User: The target is the RsmG family class I SAM-dependent methyltransferase from Mycoplasmopsis cynos, and the binder is a nanobody.

Target sequence: MEKYSKKYELQRLCNENNWDFSLFQKYFDLIEEKNKVMNLTGFSGERLWEEGIFESLIFMLKITENQENKIILDIGAGAGFPSIPYALTRPRNKLVIYEPIQKRVNFLNLVVMNLI

Starting nanobody: QVQLVESGGGSVQAGGSLRLSCAASGKGPVIFAMGWFRQAPGKEREGVAALEGLFGSTYYADSVKGRFTVSLDNAKNTVYLQMNSLKPEDTALYYCAAGIASVYLGDDPDDYDYWGQGTQVTVSA

Predicted complex (target, then binder):
């Protein structure tokens, strides 16, 4: 049962696809830290890995299957689901992200400009 | 909309230093990249330095490598250009630019969506 964690499965996907798992870990850590002082998501811990990050990534990979050089507009991204997990895979599609709540835009700008 | 305001320009003697700032404000899309461009009288606008955040990529024009450094102060939502060892040929109007798509390479002005009004840098011999 422990070997089926979605964090572990994401690590395997990163190895198979040459994605940098450390970026996903930093994103998780930023959500957990900022969620203490703002209401970014109802997910935490294992649910954040599974229902926030992993499911977002799988959803985006499915809807972009056989798509490249497209522009994907994400309106109301909140904590960055589903678009940020996908962006961390260096996709061939471009993302433009709008969020109406300024505190969440500030969080997303923090993610995009500080993961490294 | 996103508003970009440059500051820190001025006049300095060759060999001197200046630090440009670009404060981003307003409501708008997530910003994936920030860049600095410059335009001298009678010349085309050229890319100087840029920072792309997701993967930590930076761009510097060959003419400024080792002398200029782009950096981010995330606490103040401000991007800086530290300009050292300034030369008369660095004299130009310097612009801050922001890109809202997740892939930017840094030196193409067509890849940037928001622009500041510019700040003048003048380097005397």
């Amino acid at each position: 049962m422990e070997k089926y964690s979605k964090k572990y499965e994401l690590q395997r996907l990163c190895n198979e696809n040459n994605w940098d798992f450390s970026l996903f870990q930093k994103y998780f850590d930023l959500i957990e830290e900022k969620n203490k002082v703002m209401n970014l998501t109802g997910f935490s811990g294992e649910r954040l890995w599974e229902e926030g990050i992993f499911e977002s990534l799988i959803f985006m990979l499915k809807i972009t299957e056989n798509q490249e050089n497209k522009i994907i507009l994400d309106i109301g991204a909140g904590a960055g689901f589903p678009s940020i997990p996908y962006a961390l895979t260096r996709p061939r599609n471009k993302l433009v992200i709008y969020e109406p709540i300024q505190k969440r835009v500030n969080f997303l700008n923090l993610v995009v400009m500080n993961l490294i | 909309q996103v508003q970009l305001v440059e500051s820190g320009g001025g006049s300095v003697q060759a060999g001197g230093s200046l630090r440009l700032s670009c404060a981003a404000s307003g409501k708008g899309p997530v910003i994936f990249a920030m860049g600095w461009f410059r335009q001298a009288p009678g010349k085309e606008r050229e890319g100087v330095a840029a920072l792309e955040g997701l993967f930590g990529s930076t761009y510097y024009a060959d003419s400024v490598k080792g002398r200029f450094t782009v950096s981010l102060d995330n606490a103040k939502n401000t991007v800086y250009l530290q300009m050292n060892s300034l030369k008369p040929e660095d004299t130009a109007l310097y612009y801050c630019a922001a890109g809202i798509a997740s892939v930017y390479l840094g030196d193409d002005p067509d890849d940037y969506d928001y622009w500041g009004q510019g700040t003048q840098v003048t380097v005397s011999a």

The structures and the verdicts discussed here are all computed; no affinity has been measured. What does p.Val103Gly do to the starting nanobody?

Model: It brings a predicted gain, so Gly103 is carried forward into the parent. Position 103, counting sequentially along the chain, lies in CDR3. Val103 has no steady contact with the target, and Gly103 only brushes the target's Lys94. The hydrophobic side chain had no partner to lose, which may be why removing it is tolerated; the contacts don't show why it helps.

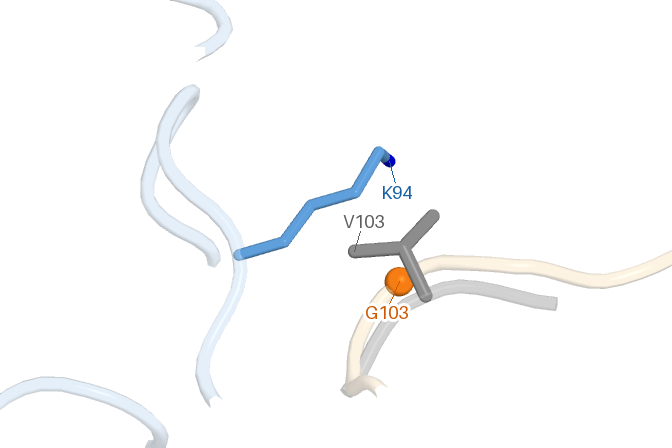
Close-up of p.Val103Gly, with the old side chain in gray, the new residue in orange and the target's Lys94 in blue. The close-ups each come from a single predicted structure, whose polar contacts are dashed; the discussion ignores those that don't recur across predictions.

User: On that parent, what happens with p.Leu54Trp + p.Phe55Tyr in CDR2?

Model: A large predicted loss; the parent stays as it was. Leu54 packs against the target's Ala87, Leu88 and Val112, and pairs backbone to backbone with Val112. Trp54 keeps the packing, adds Ile84 and a side-chain hydrogen bond to the backbone of Ala87, but the pairing with Val112 disappears. Phe55 sits against Leu23, Leu88 and Arg90, whereas Tyr55 keeps only Arg90. The added hydroxyl may suit the leucines poorly, but the two mutations can't be separated here.

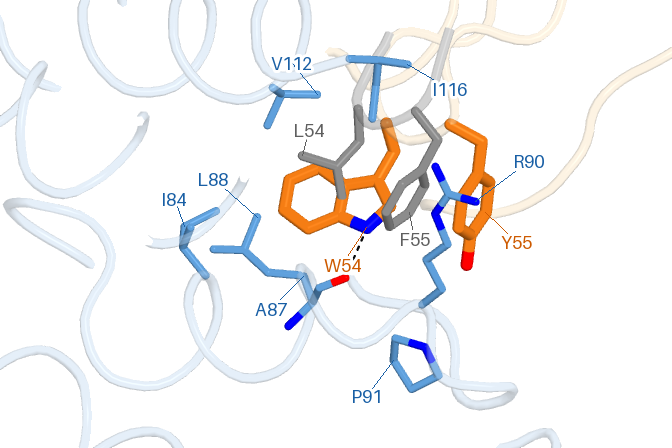
Close-up of p.Leu54Trp + p.Phe55Tyr, with the target's Ile84, Ala87, Leu88, Arg90, Pro91, Val112 and Ile116.

User: Back in CDR3, how does p.Ser102Asp fare?

Model: This variant also takes a large predicted loss, and Ser102 stays. Strangely, the listed contacts don't change: either residue pairs through its backbone with the target's Leu95, hydrogen-bonds to that residue's backbone through its side chain, and packs on it. So the contacts don't explain the result. One possibility is that a charged carboxylate pays more to leave water than a small neutral hydroxyl does.

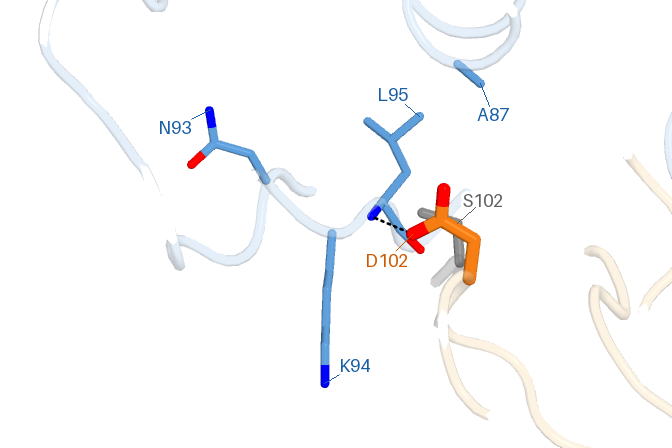
Close-up of p.Ser102Asp, with the target's Ala87, Asn93, Lys94 and Leu95.

User: And a positive charge there, in p.Ser57Val + p.Ser102Arg?

Model: A predicted loss, so neither mutation is kept. Arg102 retains the backbone pairing with Leu95, but its side chain now hydrogen-bonds to the backbones of Pro91 and Asn93 and packs on Pro91 and Leu95. In CDR2, Ser57 touches Arg90 only lightly, and Val57 has no steady contact. Arginine's length and charge may fit this spot less well than a small hydroxyl, though the pair leaves the blame unassigned.

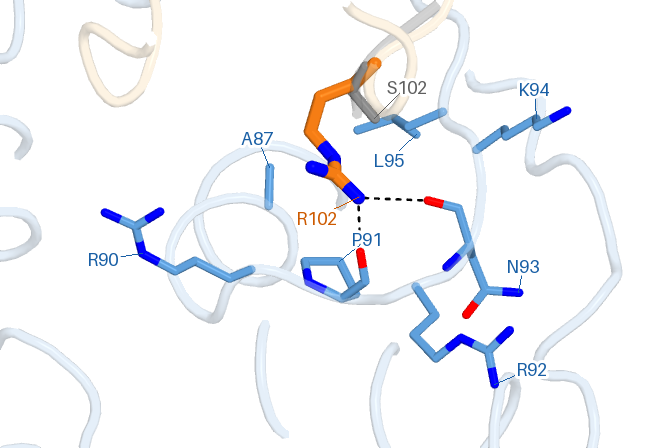
Close-up of p.Ser102Arg, with the target's Ala87, Arg90, Pro91, Arg92, Asn93, Lys94 and Leu95.

User: What does p.Gly53Arg do in CDR2?

Model: It gives a predicted loss, despite more contact. Gly53 only grazes the target's Val112, Met113 and Ile116; Arg53 packs on Val112 and Met113, and the framework residue Asn74 gains packing on Met113. A likely reason is that a positive charge is a poor partner for hydrophobic side chains. The parent keeps Gly53.

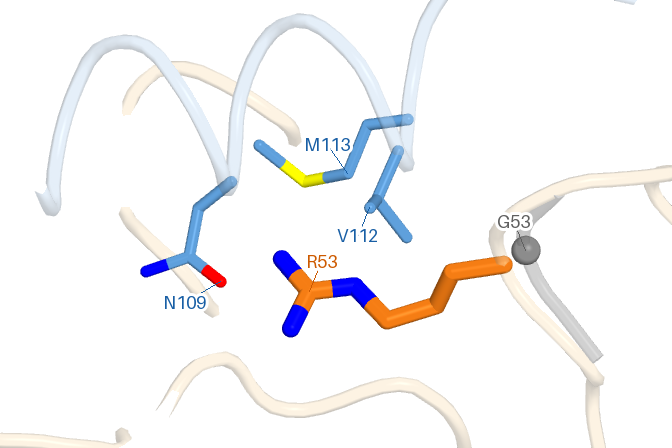
Close-up of p.Gly53Arg, with the target's Asn109, Val112 and Met113.

User: Moving to CDR1, what about p.Gly26Gln + p.Val30Tyr?

Model: The predicted loss is large, and the parent is unchanged. In the parent, the backbone of Gly26 hydrogen-bonds to the target's Gln102, while Val30 pairs backbone to backbone with Ile97 and packs on Ile97, Leu108 and Val112. The model can't place Gln26 or Tyr30 reliably, so their new contacts can't be read. Tyrosine is much bulkier than valine, which may be part of the trouble.

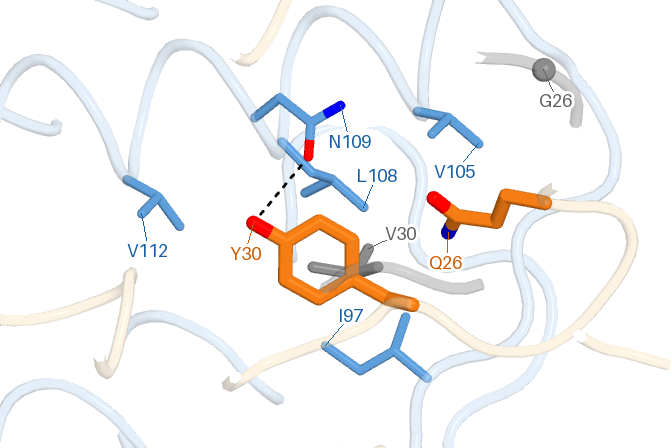
Close-up of p.Gly26Gln + p.Val30Tyr, with the target's Ile97, Val105, Leu108, Asn109 and Val112.

User: Suppose position 53 gets an aromatic instead: p.Gly53Phe + p.Ser102Thr?

Model: That is a predicted gain, and both mutations join the parent. Phe53 packs on the target's Val112 and Met113, where Gly53 made only light contact, and Asn74 again reaches Met113. Thr102 keeps both hydrogen bonds to Leu95 but not the packing. Leu54 gives up its packing on Ala87 and its backbone bond with Val112. An uncharged aromatic ring plausibly suits the hydrophobic pair, though neither mutation is tested alone.

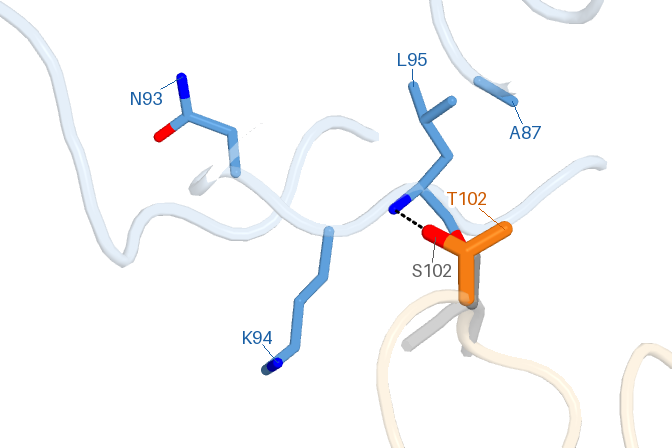
Close-up of p.Ser102Thr, with the target's Ala87, Asn93, Lys94 and Leu95.

User: With Phe53 and Thr102 now in the parent, how does p.Phe55His + p.Ile100Ser do?

Model: It shows a predicted loss and is dropped. His55 still packs on Leu88 and Arg90, and its side chain hydrogen-bonds to the backbone of Leu88, but contact with Leu23 is gone. In CDR3, Ile100 packs on the target's Val96, while Ser100 just skims Leu95, Val96 and Ile97. New packing by Leu51 on Ile116 and Leu54 on Ala87 doesn't rescue the variant. Both mutations trade hydrophobic surface for polarity, a plausible shared cause.

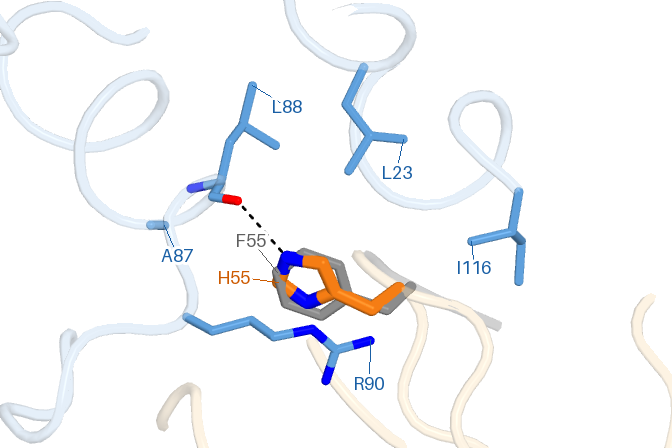
Close-up of p.Phe55His, with the target's Leu23, Ala87, Leu88, Arg90 and Ile116.

User: What if valine 30 becomes a longer hydrophobic residue, in p.Val30Met + p.Phe53Gln?

Model: A large predicted loss, so Val30 and Phe53 remain. Met30 holds the pairing with Ile97 and the packing on Ile97 and Leu108, and adds Asn109. Gln53, though, only lightly meets Val112, where Phe53 packs on both Val112 and Met113. Elsewhere, Lys27 loses Gln102, and Ile31 and Asn74 lose hydrogen bonds to Asn109 and Asn114; Leu54 gains Ala87 and Thr102 gains Leu95. Polar glutamine is probably a weak substitute for phenylalanine here, but Met30 may contribute too.

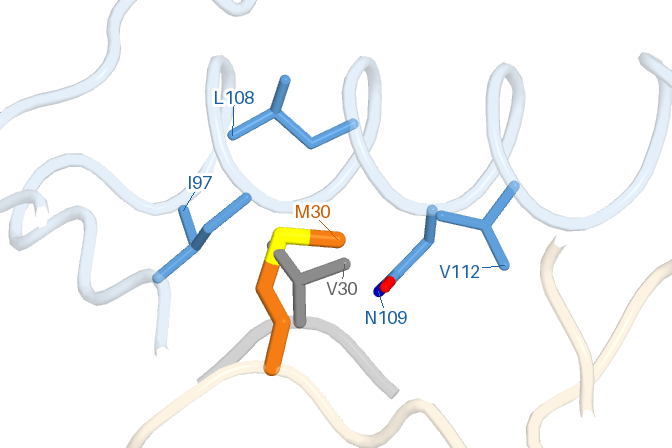
Close-up of p.Val30Met, with the target's Ile97, Leu108, Asn109 and Val112.

User: Next in CDR1, p.Lys27Ser + p.Pro29Phe?

Model: This pair earns a predicted gain and becomes part of the parent. Pro29 packs on the target's Tyr98 alone; Phe29 covers Val96 as well. Ser27 gives up Lys27's packing on Gln102 for faint contact with Gln102 and Val105. Around them, Gly28 pairs backbone to backbone with Glu99, Val30 packs on Val112 and Asn77 on Met113. Phenylalanine's larger hydrophobic surface may help, but the credit belongs to the pair.

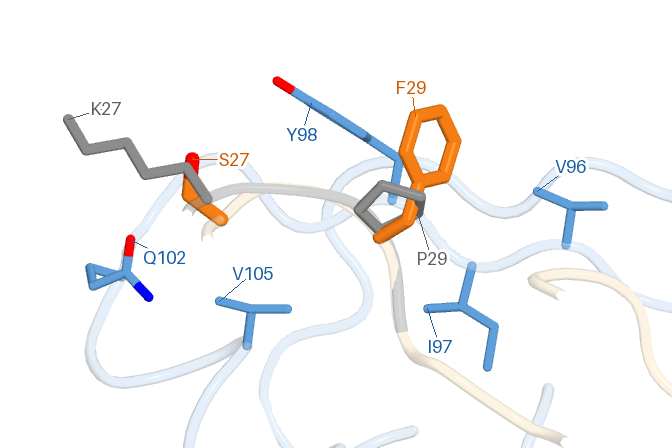
Close-up of p.Lys27Ser + p.Pro29Phe, with the target's Val96, Ile97, Tyr98, Gln102 and Val105.

User: Now that Ser27 and Phe29 are in, what does p.Phe53Leu + p.Gly56Pro change?

Model: The variant suffers a predicted loss, and the parent stands. Leu53 packs on the same Val112 and Met113 as Phe53. Pro56 packs on Ile116, which Gly56 barely reaches, and Leu54 and Phe55 both gain Ala87. On contacts alone this looks like an improvement, so they don't explain the loss. Proline's restricted backbone is one possible cost.

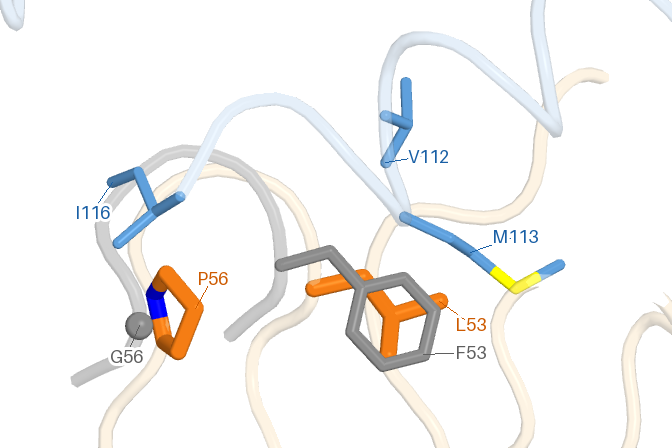
Close-up of p.Phe53Leu + p.Gly56Pro, with the target's Val112, Met113 and Ile116.

User: Do two reversions matter, p.Ser27Lys + p.Thr102Ser?

Model: Hardly: the prediction is level with the parent, which keeps Ser27 and Thr102. Lys27 makes only faint contact with Gln102. Ser102 retains both hydrogen bonds to Leu95 and regains packing on it. Leu54 picks up Ala87 while Asn77 drops Met113. Serine and threonine both carry a small hydroxyl, which fits the similar result.

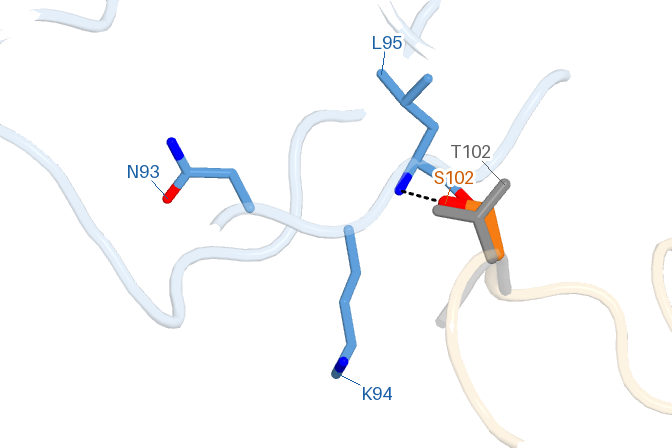
Close-up of p.Thr102Ser, with the target's Asn93, Lys94 and Leu95.

User: Does position 29 need its ring? Try p.Phe29Val alone.

Model: Apparently not, as this variant shows no real predicted change. Val29 keeps Tyr98 but loses Val96, and its backbone gains a hydrogen bond to Asn109; Gly26 loses its own to Gln102. Valine is still hydrophobic, which may be enough here. With nothing gained, Phe29 stays in the parent.

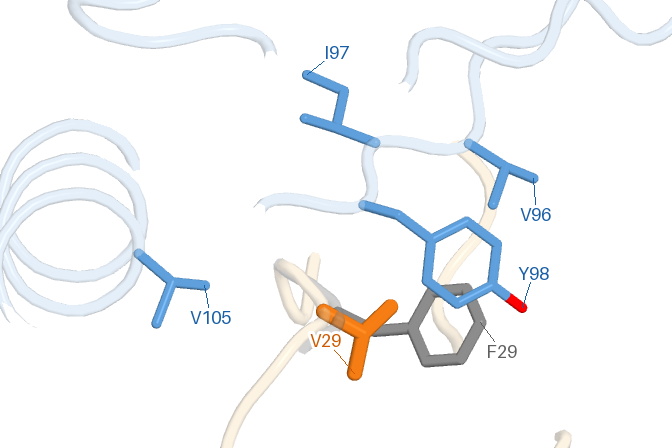
Close-up of p.Phe29Val, with the target's Val96, Ile97, Tyr98 and Val105.

User: And a charge at position 55, p.Phe55Lys?

Model: That yields a predicted loss, this time from a single mutation. Phe55 packs on Leu23, Leu88 and Arg90; Lys55 keeps only Arg90, though Leu54 gains Ala87. Lysine's positive charge probably suits neither the two leucines nor the positively charged arginine. Phe55 is retained.

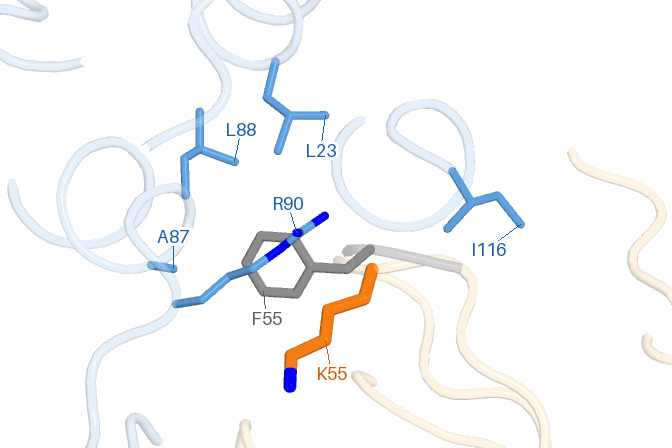
Close-up of p.Phe55Lys, with the target's Leu23, Ala87, Leu88, Arg90 and Ile116.

User: What about tyrosine at 30 again, now as p.Phe29Ile + p.Val30Tyr?

Model: The result is a large predicted loss, and the parent is unchanged. This time Tyr30 is placed, and it is busy: it keeps the pairing with Ile97, packs on Ile97, Glu99, Val105 and Leu108, and its side chain hydrogen-bonds to the backbones of Arg104 and Val105. It loses Val112, however, and Ile29 loses Val96. Hydrogen bonds from Gly26 to Gln102, Ile31 to Asn109 and Asn74 to Asn114 also vanish, while Leu54 gains Ala87 and Thr102 gains Leu95. Since Val29 alone changes little, bulky Tyr30 is the likelier culprit, though it isn't isolated.

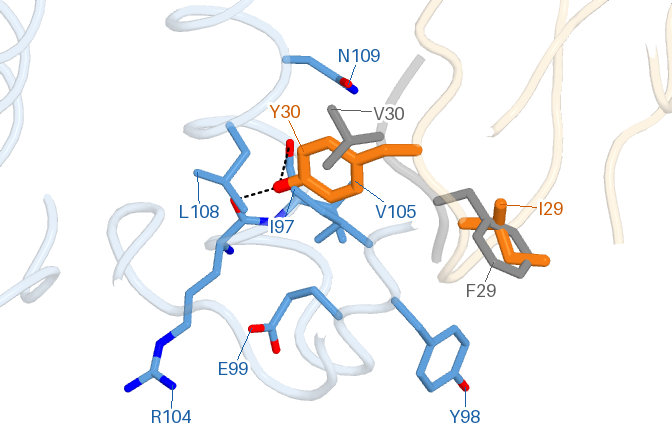
Close-up of p.Phe29Ile + p.Val30Tyr, with the target's Ile97, Tyr98, Glu99, Arg104, Val105, Leu108 and Asn109.

User: Which design comes out best overall?

Model: The parent carrying p.Lys27Ser + p.Pro29Phe + p.Gly53Phe + p.Ser102Thr + p.Val103Gly, a large predicted gain over the starting nanobody.

Best design: QVQLVESGGGSVQAGGSLRLSCAASGSGFVIFAMGWFRQAPGKEREGVAALEFLFGSTYYADSVKGRFTVSLDNAKNTVYLQMNSLKPEDTALYYCAAGIATGYLGDDPDDYDYWGQGTQVTVSA

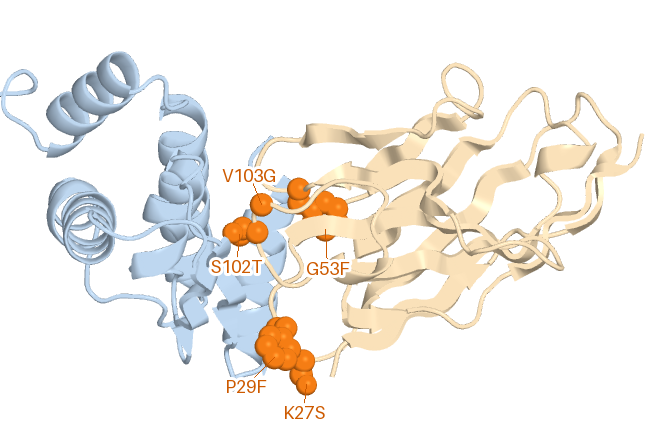
The whole complex, target in pale blue and nanobody in pale orange, with the side chains that differ from the start shown as orange spheres.

User: So what does this target want from a binder?

Model: The predictions favor hydrophobic side chains from CDR1 and CDR2, joined to a CDR3 that pairs with the target's strand at Leu95. At 55, keep phenylalanine against Leu23, Leu88 and Arg90: lysine loses on its own, and tyrosine and histidine lose in pairs. At 53, phenylalanine facing Val112 and Met113 is favored; arginine loses alone, while glutamine and leucine fall in pairs that leave their share unclear. At 30, keep valine, since every variant with tyrosine or methionine there does much worse, always alongside another mutation. Position 29 is more forgiving: phenylalanine arrives with a gain, and valine matches it.

At 102, a small hydroxyl is the safe choice. Serine and threonine look interchangeable, aspartate is strongly disfavored, and arginine loses in a pair. Glycine is favored over valine at 103. Above all, avoid putting charge at 53, 55 or 102, and don't judge a mutation by contact alone: Arg53 and Tyr30 both reach more of the target, yet their variants are predicted to be worse.